Client: The target is a surface-adhesin protein E-like domain-containing protein from Pseudomonadota: MLTRKIINLLNLKMGLQMKKIIFITLIFFTINGLAVNWKKVAENETGNYYVDFDSIKKHEGLTYYSDLVDFIEPYDGNFSAVSKYKVDCKKENQTWLNFATYSQPMGKGDVIKESTPNEVIYPQNNTIYFFLIKNICNFRKR

The starting minibinder is: MKEKIEELYEKFKKLQGEDLKEVRKEVKKYIKEWKGKDKEIVDALERLLTFVNEKRFKTLPIGSE

Here is the predicted structure of the unmutated complex.
């Protein structure tokens, strides 16, 4: 009787410690799992441009991806922007599906503006769009 | 004013890079003119301005690394 109560108290204490450790681990894992892995792919006078290669999806002959720009000179309180696209790699055209601008660099802070342009872009050579499409259309998932 | 916004939107669709600079200037002019007068007009113009800015940035030349 007493031995079982002591074992139950020890298990409760260990359970509380494990619960705290698991909670901290889950918070750390969740933060890391939600953190987008932005890789820099280009830059120009307006900013540094990144792609989330881990989120690229191919569906019905189209490739879907996200980019991020970190503005060198923020405008109207916008420090960064994330855009989503679908691209036809055969025709080399891109549809600008939606975007959000952020109050901090790297897609952090508050969303300031968001919209769904849903516009087709035909990028000219030597532009950010052209380089993004080249990287995306040459990307090989394992 | 709605017709002018549609005209500017058509220019936005056709233009890239530095050619968007004049569209940007014109949109900003109308925002200043209509601010405080018609919220729906200003909201539409500000949305277009964001489209113009974002497209211009990505249709400018890349830099060297």
């Amino acid at each position: 009787m007493l031995t079982r109560k002591i074992i139950n108290l020890l298990n409760l204490k260990m359970g509380l410690q494990m619960k705290k450790i698991i909670f901290i681990t889950l918070i750390f894992f969740t933060i890391n799992g939600l953190a987008v892995n932005w890789k820099k792919v280009a830059e120009n006078e307006t900013g540094n441009y990144y792609v989330d290669f881990d989120s690229i999806k191919k569906h019905e002959g189209l490739t879907y991806y996200s980019d991020l720009v970190d503005f060198i000179e923020p405008y109207d309180g916008n420090f960064s922007a994330v855009s989503k696209y679908k691209v036809d790699c055969k025709k080399e055209n891109q549809t600008w599906l939606n975007f959000a601008t952020y109050s901090q660099p790297m897609g952090k802070g508050d969303v300031i503006k968001e919209s769904t342009p849903n516009e087709v872009i035909y990028p000219q050579n030597n532009t950010i769009y052209f380089f993004l499409i080249k990287n995306i259309c040459n990307f090989r998932k394992r | 004013m709605k017709e002018k916004i549609e005209e500017l939107y058509e220019k936005f669709k056709k233009l890239q890079g530095e050619d968007l600079k004049e569209v940007r200037k014109e949109v900003k002019k109308y925002i200043k003119e209509w601010k405080g007068k018609d919220k729906e007009i200003v909201d539409a113009l500000e949305r277009l301005l964001t489209f113009v800015n974002e497209k211009r940035f990505k249709t400018l030349p890349i830099g060297s690394e």

How does it sit?

Consultant: All structures and binding effects here are computed, not measured. The binder's third helix lays Phe51 against target Phe99, and Phe57 against target Phe71 and Tyr75, while its Lys58 reaches target Asp67. The first helix meets target Glu119, and the tail runs past target Glu43.

Client: What does p.Lys58Met do to the binder?

Consultant: Predicted affinity decreases. Lysine forms a salt bridge with target Asp67 and hydrogen bonds to Ser83 and Tyr85. Methionine lacks the charged tip, which may explain why no reliable placement emerges.

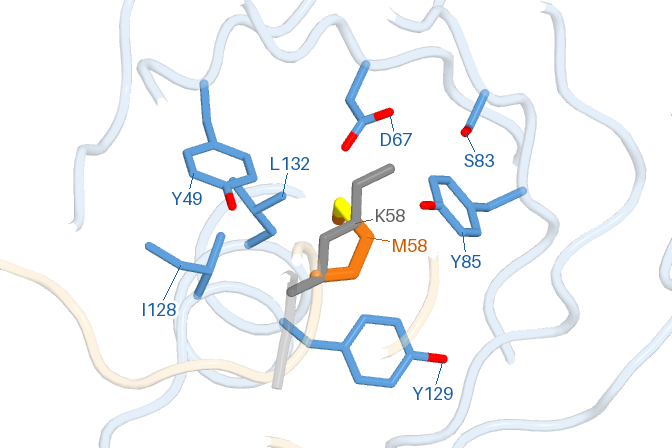
Position 58 in p.Lys58Met, with the old side chain gray, the new one orange, and target residues including Asp67, Ser83 and Tyr85 blue. Here and below, any dashes link polar atoms that lie close in one sampled model; a bond that most other predictions lack is treated as absent in the text.

Client: And p.Gln16Lys, p.Phe57Tyr and p.Glu65Asp together?

Consultant: They are expected to hurt. Binder Gln16 normally bonds to the backbone of target Tyr122, Phe57 meets aromatic rings, and Glu65 has no lasting partner. The new arrangement is uncertain, and no single mutation can be blamed.

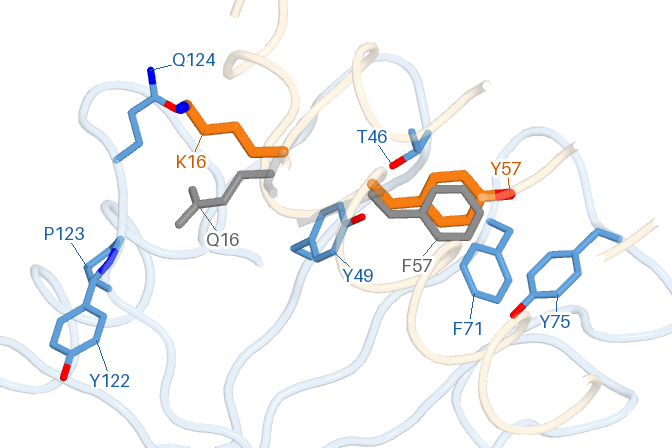
Mutations p.Phe57Tyr and p.Gln16Lys with target Phe71, Tyr75 and Tyr122.

Client: What about p.Arg47Glu?

Consultant: It is predicted to bind better, and becomes the working design. Arginine only grazes target Ser115, whereas glutamate hydrogen-bonds to that hydroxyl and touches target Thr3. This plausibly outweighs some contacts lost by binder Ile62.

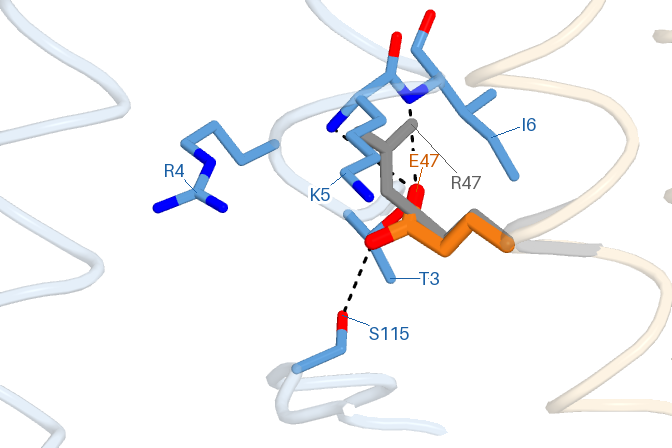
Mutation p.Arg47Glu near target Thr3 and Ser115, with the old binder overlaid on the new pose.

Client: Suppose we add p.Gln16Met, p.Ala44Arg and p.Lys58Met.

Consultant: Predicted affinity is far lower. Methionines cannot reproduce the polar bonds of binder Gln16 and Lys58, and arginine adds bulk where alanine meets target Ile6. Any of these could contribute, but the new contacts are unresolved.

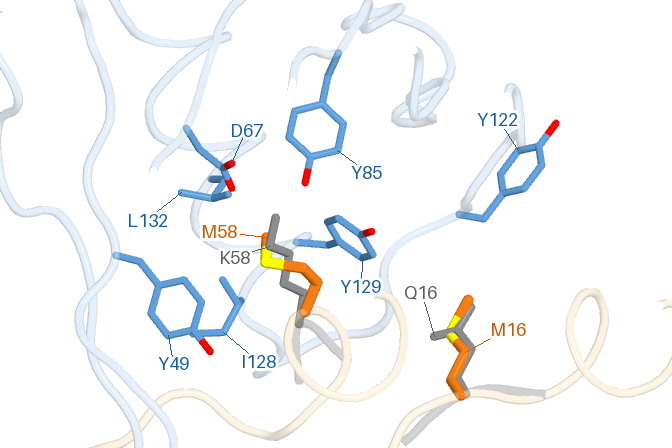
Mutations p.Lys58Met and p.Gln16Met with target Asp67, Tyr85 and Tyr122.

Client: And p.Lys58Gly alone?

Consultant: That is predicted to be severely damaging, leaving no dependable pose. Glycine removes the salt bridge and the packing against target Tyr49, Ile128 and Tyr129, apparently without compensation in this design.

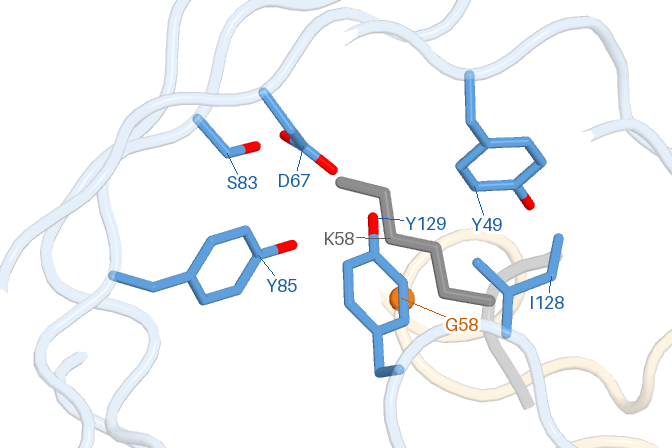
Mutation p.Lys58Gly with target Tyr49, Asp67 and Tyr129.

Client: How do p.Gln16Pro, p.Lys58Arg and p.Thr59Ile fare?

Consultant: The design is predicted to bind much worse. The original residues engage target Tyr122, Asp67 and Tyr129, respectively, and their replacements cannot be placed with confidence. Keeping the positive charge is not enough in this combination.

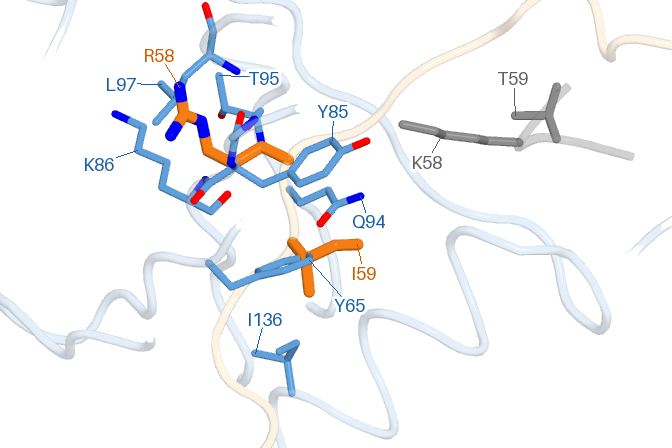
Mutations p.Lys58Arg and p.Thr59Ile overlaid on the earlier pose, with target Tyr65, Tyr85 and Gln94.

Client: What of p.Tyr9Asn, p.Gln16Asn and p.Lys58Leu?

Consultant: Predicted affinity decreases sharply. The asparagines shorten side chains that bond to target Glu119 and Tyr122, and leucine cannot pair with target Asp67. Without a trustworthy pose, these remain possible causes only.

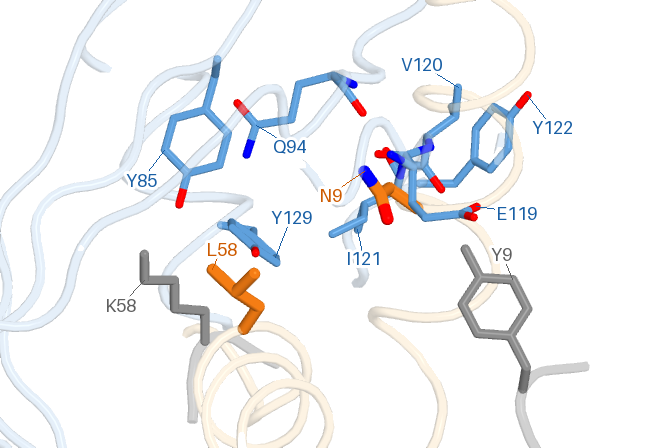
Mutations p.Lys58Leu and p.Tyr9Asn overlaid on the earlier pose, with target Tyr85, Glu119 and Tyr129.

Client: And p.Phe57Leu?

Consultant: It is expected to hurt greatly. Leucine still touches target Thr46, but loses Phe71, Tyr75 and the backbone bond to Asn44, and the binder shifts. In this setting, the ring seems to steady the helix.

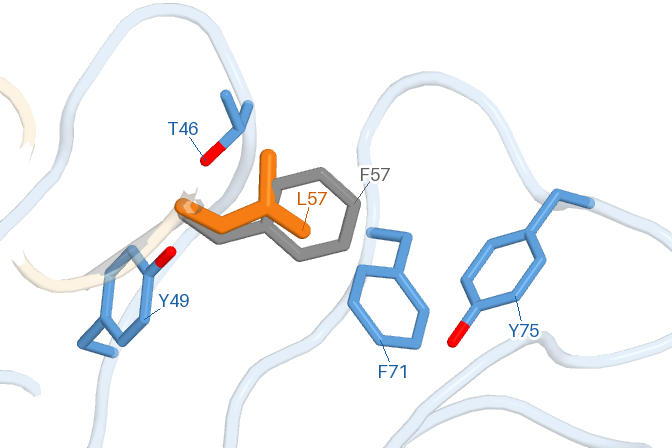
Mutation p.Phe57Leu with target Thr46, Phe71 and Tyr75.

Client: What happens with p.Glu65Tyr?

Consultant: It is predicted to be tolerated, with essentially no change, so the working design stands. Glutamate has no steady partner here and tyrosine merely brushes target Glu43, suggesting that the tail's tip contributes little.

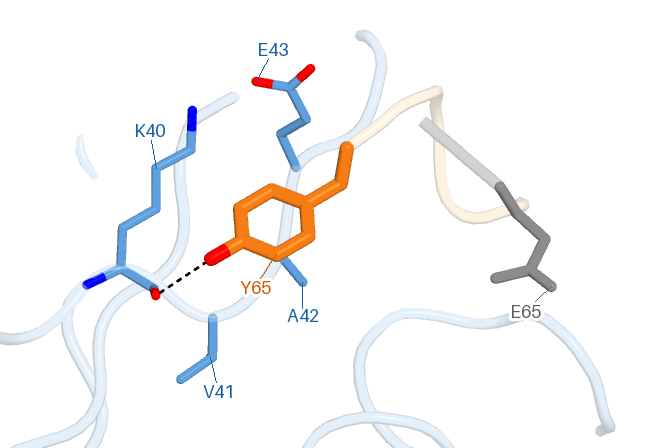
Mutation p.Glu65Tyr near target Lys40 and Glu43, with the old binder overlaid on the new pose.

Client: And p.Glu54Ile?

Consultant: Predicted affinity increases, and the mutation joins p.Arg47Glu in the working design. Glutamate bonds to target Tyr75 and leans on Trp96. Isoleucine gives up that bond but nestles against both Trp96 and Phe99, an aromatic patch that probably prefers a nonpolar neighbor. Binder Lys55 also gains a salt bridge to target Glu119, while binder Tyr9 loses its bond there.

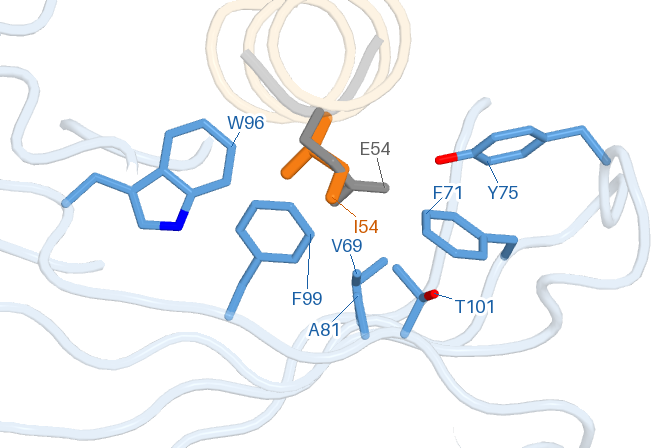
Mutation p.Glu54Ile with target Tyr75, Trp96 and Phe99.

Client: How about p.Leu60Tyr?

Consultant: This design is predicted to bind far worse. Leucine's backbone bonds to that of target Ile128, whereas tyrosine engages target Glu45 instead. Binder Pro61 and Gly63 lose their backbone bonds to target Asn44 and Glu43, so the new contact seems to unseat the tail.

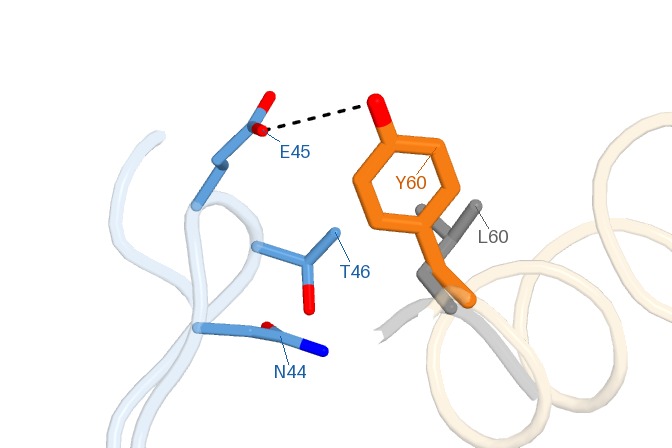
Mutation p.Leu60Tyr with target Asn44, Glu45 and Thr46.

Client: What about p.Phe51Met, p.Phe57Ala and p.Lys58Gly?

Consultant: Predicted affinity is far higher, and all three enter the working design. Binder Met51 keeps target Phe99 and Pro117 and adds Trp96. Binder Ala57 and Gly58 surrender the ring contacts and salt bridge, but both backbones now bond to target Tyr49, and binder Ile54 reaches target Ala81.

Glycine alone is predicted to be damaging in the earlier design, so context matters. Perhaps shrinking both residues, with Ile54 and Met51 present, lets the helix settle closer. No one mutation can take the credit.

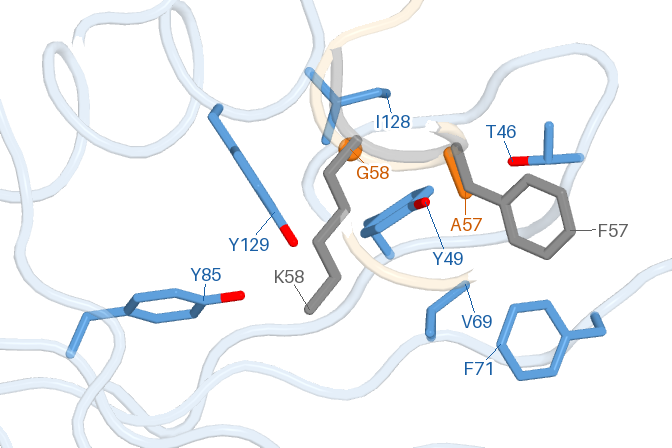
Mutations p.Lys58Gly and p.Phe57Ala with target Thr46, Tyr49 and Tyr129.

Client: And p.Glu18Gly, p.Thr50Ile and p.Glu65Asn?

Consultant: Predicted affinity is about the same, and none is kept. Isoleucine meets target Phe99 and Lys113 as threonine does. Repulsions from target Glu45 and Glu43 disappear, but so do salt bridges to Lys40 and Lys113, so the effects may cancel.

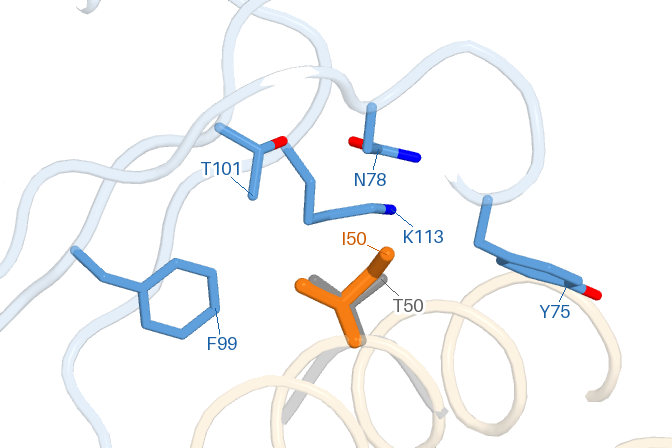
Mutation p.Thr50Ile with target Phe99 and Lys113.

Client: What do p.Lys13Gln, p.Leu49Gln and p.Ile54Tyr do?

Consultant: Together they are predicted to be damaging. Binder Gln13 adds a bond to target Glu119, and binder position 49 stays marginal. Tyrosine reaches further, to target Val69 and Ser83, but binder Gly58 loses its bond to target Tyr49. The larger ring may prop the helix away, though its effect is not isolated.

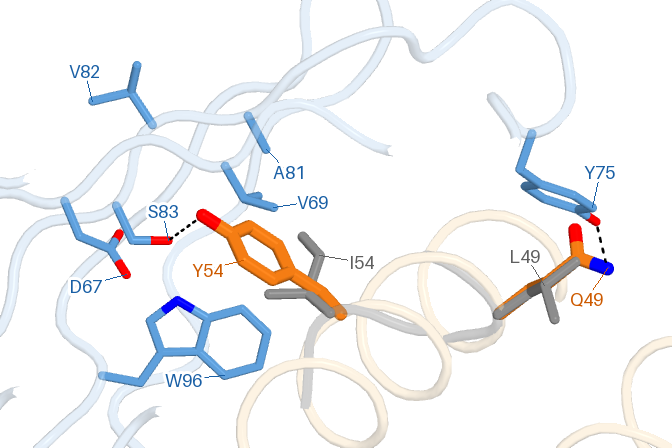
Mutations p.Ile54Tyr and p.Leu49Gln near target Tyr75, Ser83 and Trp96, with the old binder overlaid on the new pose.

Client: And p.Glu46Asn, p.Leu49Val and p.Ile62Pro?

Consultant: They are expected to hurt badly. Binder Ile62 rests on target Ala42, Ile128 and Phe131 and bonds to the Asn126 backbone. Proline, which lacks a backbone hydrogen donor, keeps none of this. Asparagine forfeits the salt bridge to target Lys113, valine picks up target Tyr75, and the binder moves. The blame may be shared.

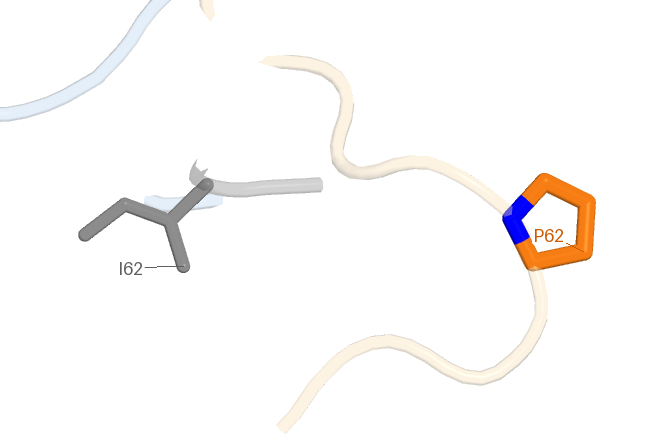
Mutation p.Ile62Pro, with the old binder overlaid on the new pose and no target residue near enough to draw.

Client: How about p.Glu47Lys, p.Ile54Lys and p.Gly63Asp?

Consultant: Predicted affinity is lower. Binder Lys54 gains a salt bridge to target Asp67 but leaves Phe99. Binder position 47 loses its bond to target Ser115, the new aspartate sits beside the like-charged target Glu43, and binder Gly58 again lets go of target Tyr49. These costs presumably exceed the gains.

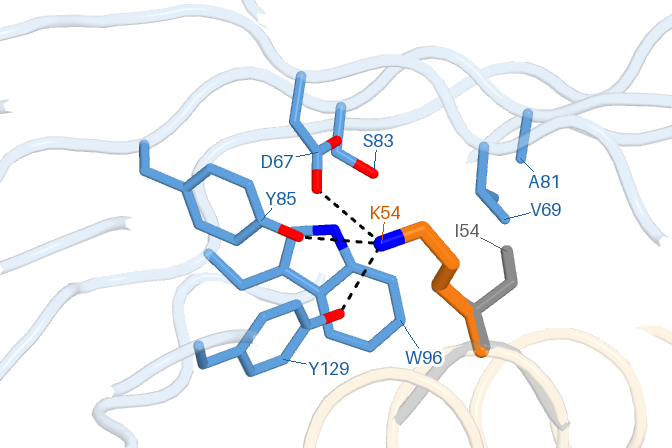
Mutation p.Ile54Lys with target Asp67, Tyr85 and Trp96.

Client: Which design comes out best?

Consultant: The one carrying p.Arg47Glu, p.Phe51Met, p.Glu54Ile, p.Phe57Ala and p.Lys58Gly. It has a confidently modelled interface and is predicted to bind far better than the start: MKEKIEELYEKFKKLQGEDLKEVRKEVKKYIKEWKGKDKEIVDALEELLTMVNIKRAGTLPIGSE

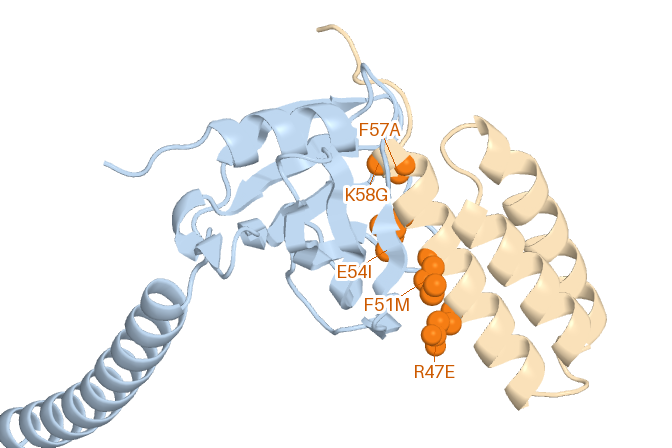
The whole final complex, with the target pale blue, the binder pale orange and the mutated side chains as orange spheres.

Client: So what does this target want from a binder?

Consultant: The predictions favor a third helix with nonpolar Met51 and Ile54 against target Trp96 and Phe99, and Glu47 bonding to target Ser115. In that setting they favor small residues together at binder positions 57 and 58, whose backbones meet target Tyr49. In the tail, they favor keeping Leu60, Ile62 and Gly63 with their backbone bonds, while position 65 is permissive.

They disfavor tyrosine at binder position 60 and, in the designs retaining Glu54, shrinking Phe57 or Lys58 alone. Proline at 62 and tyrosine or lysine at 54 also look risky, although that evidence comes only from combined mutations.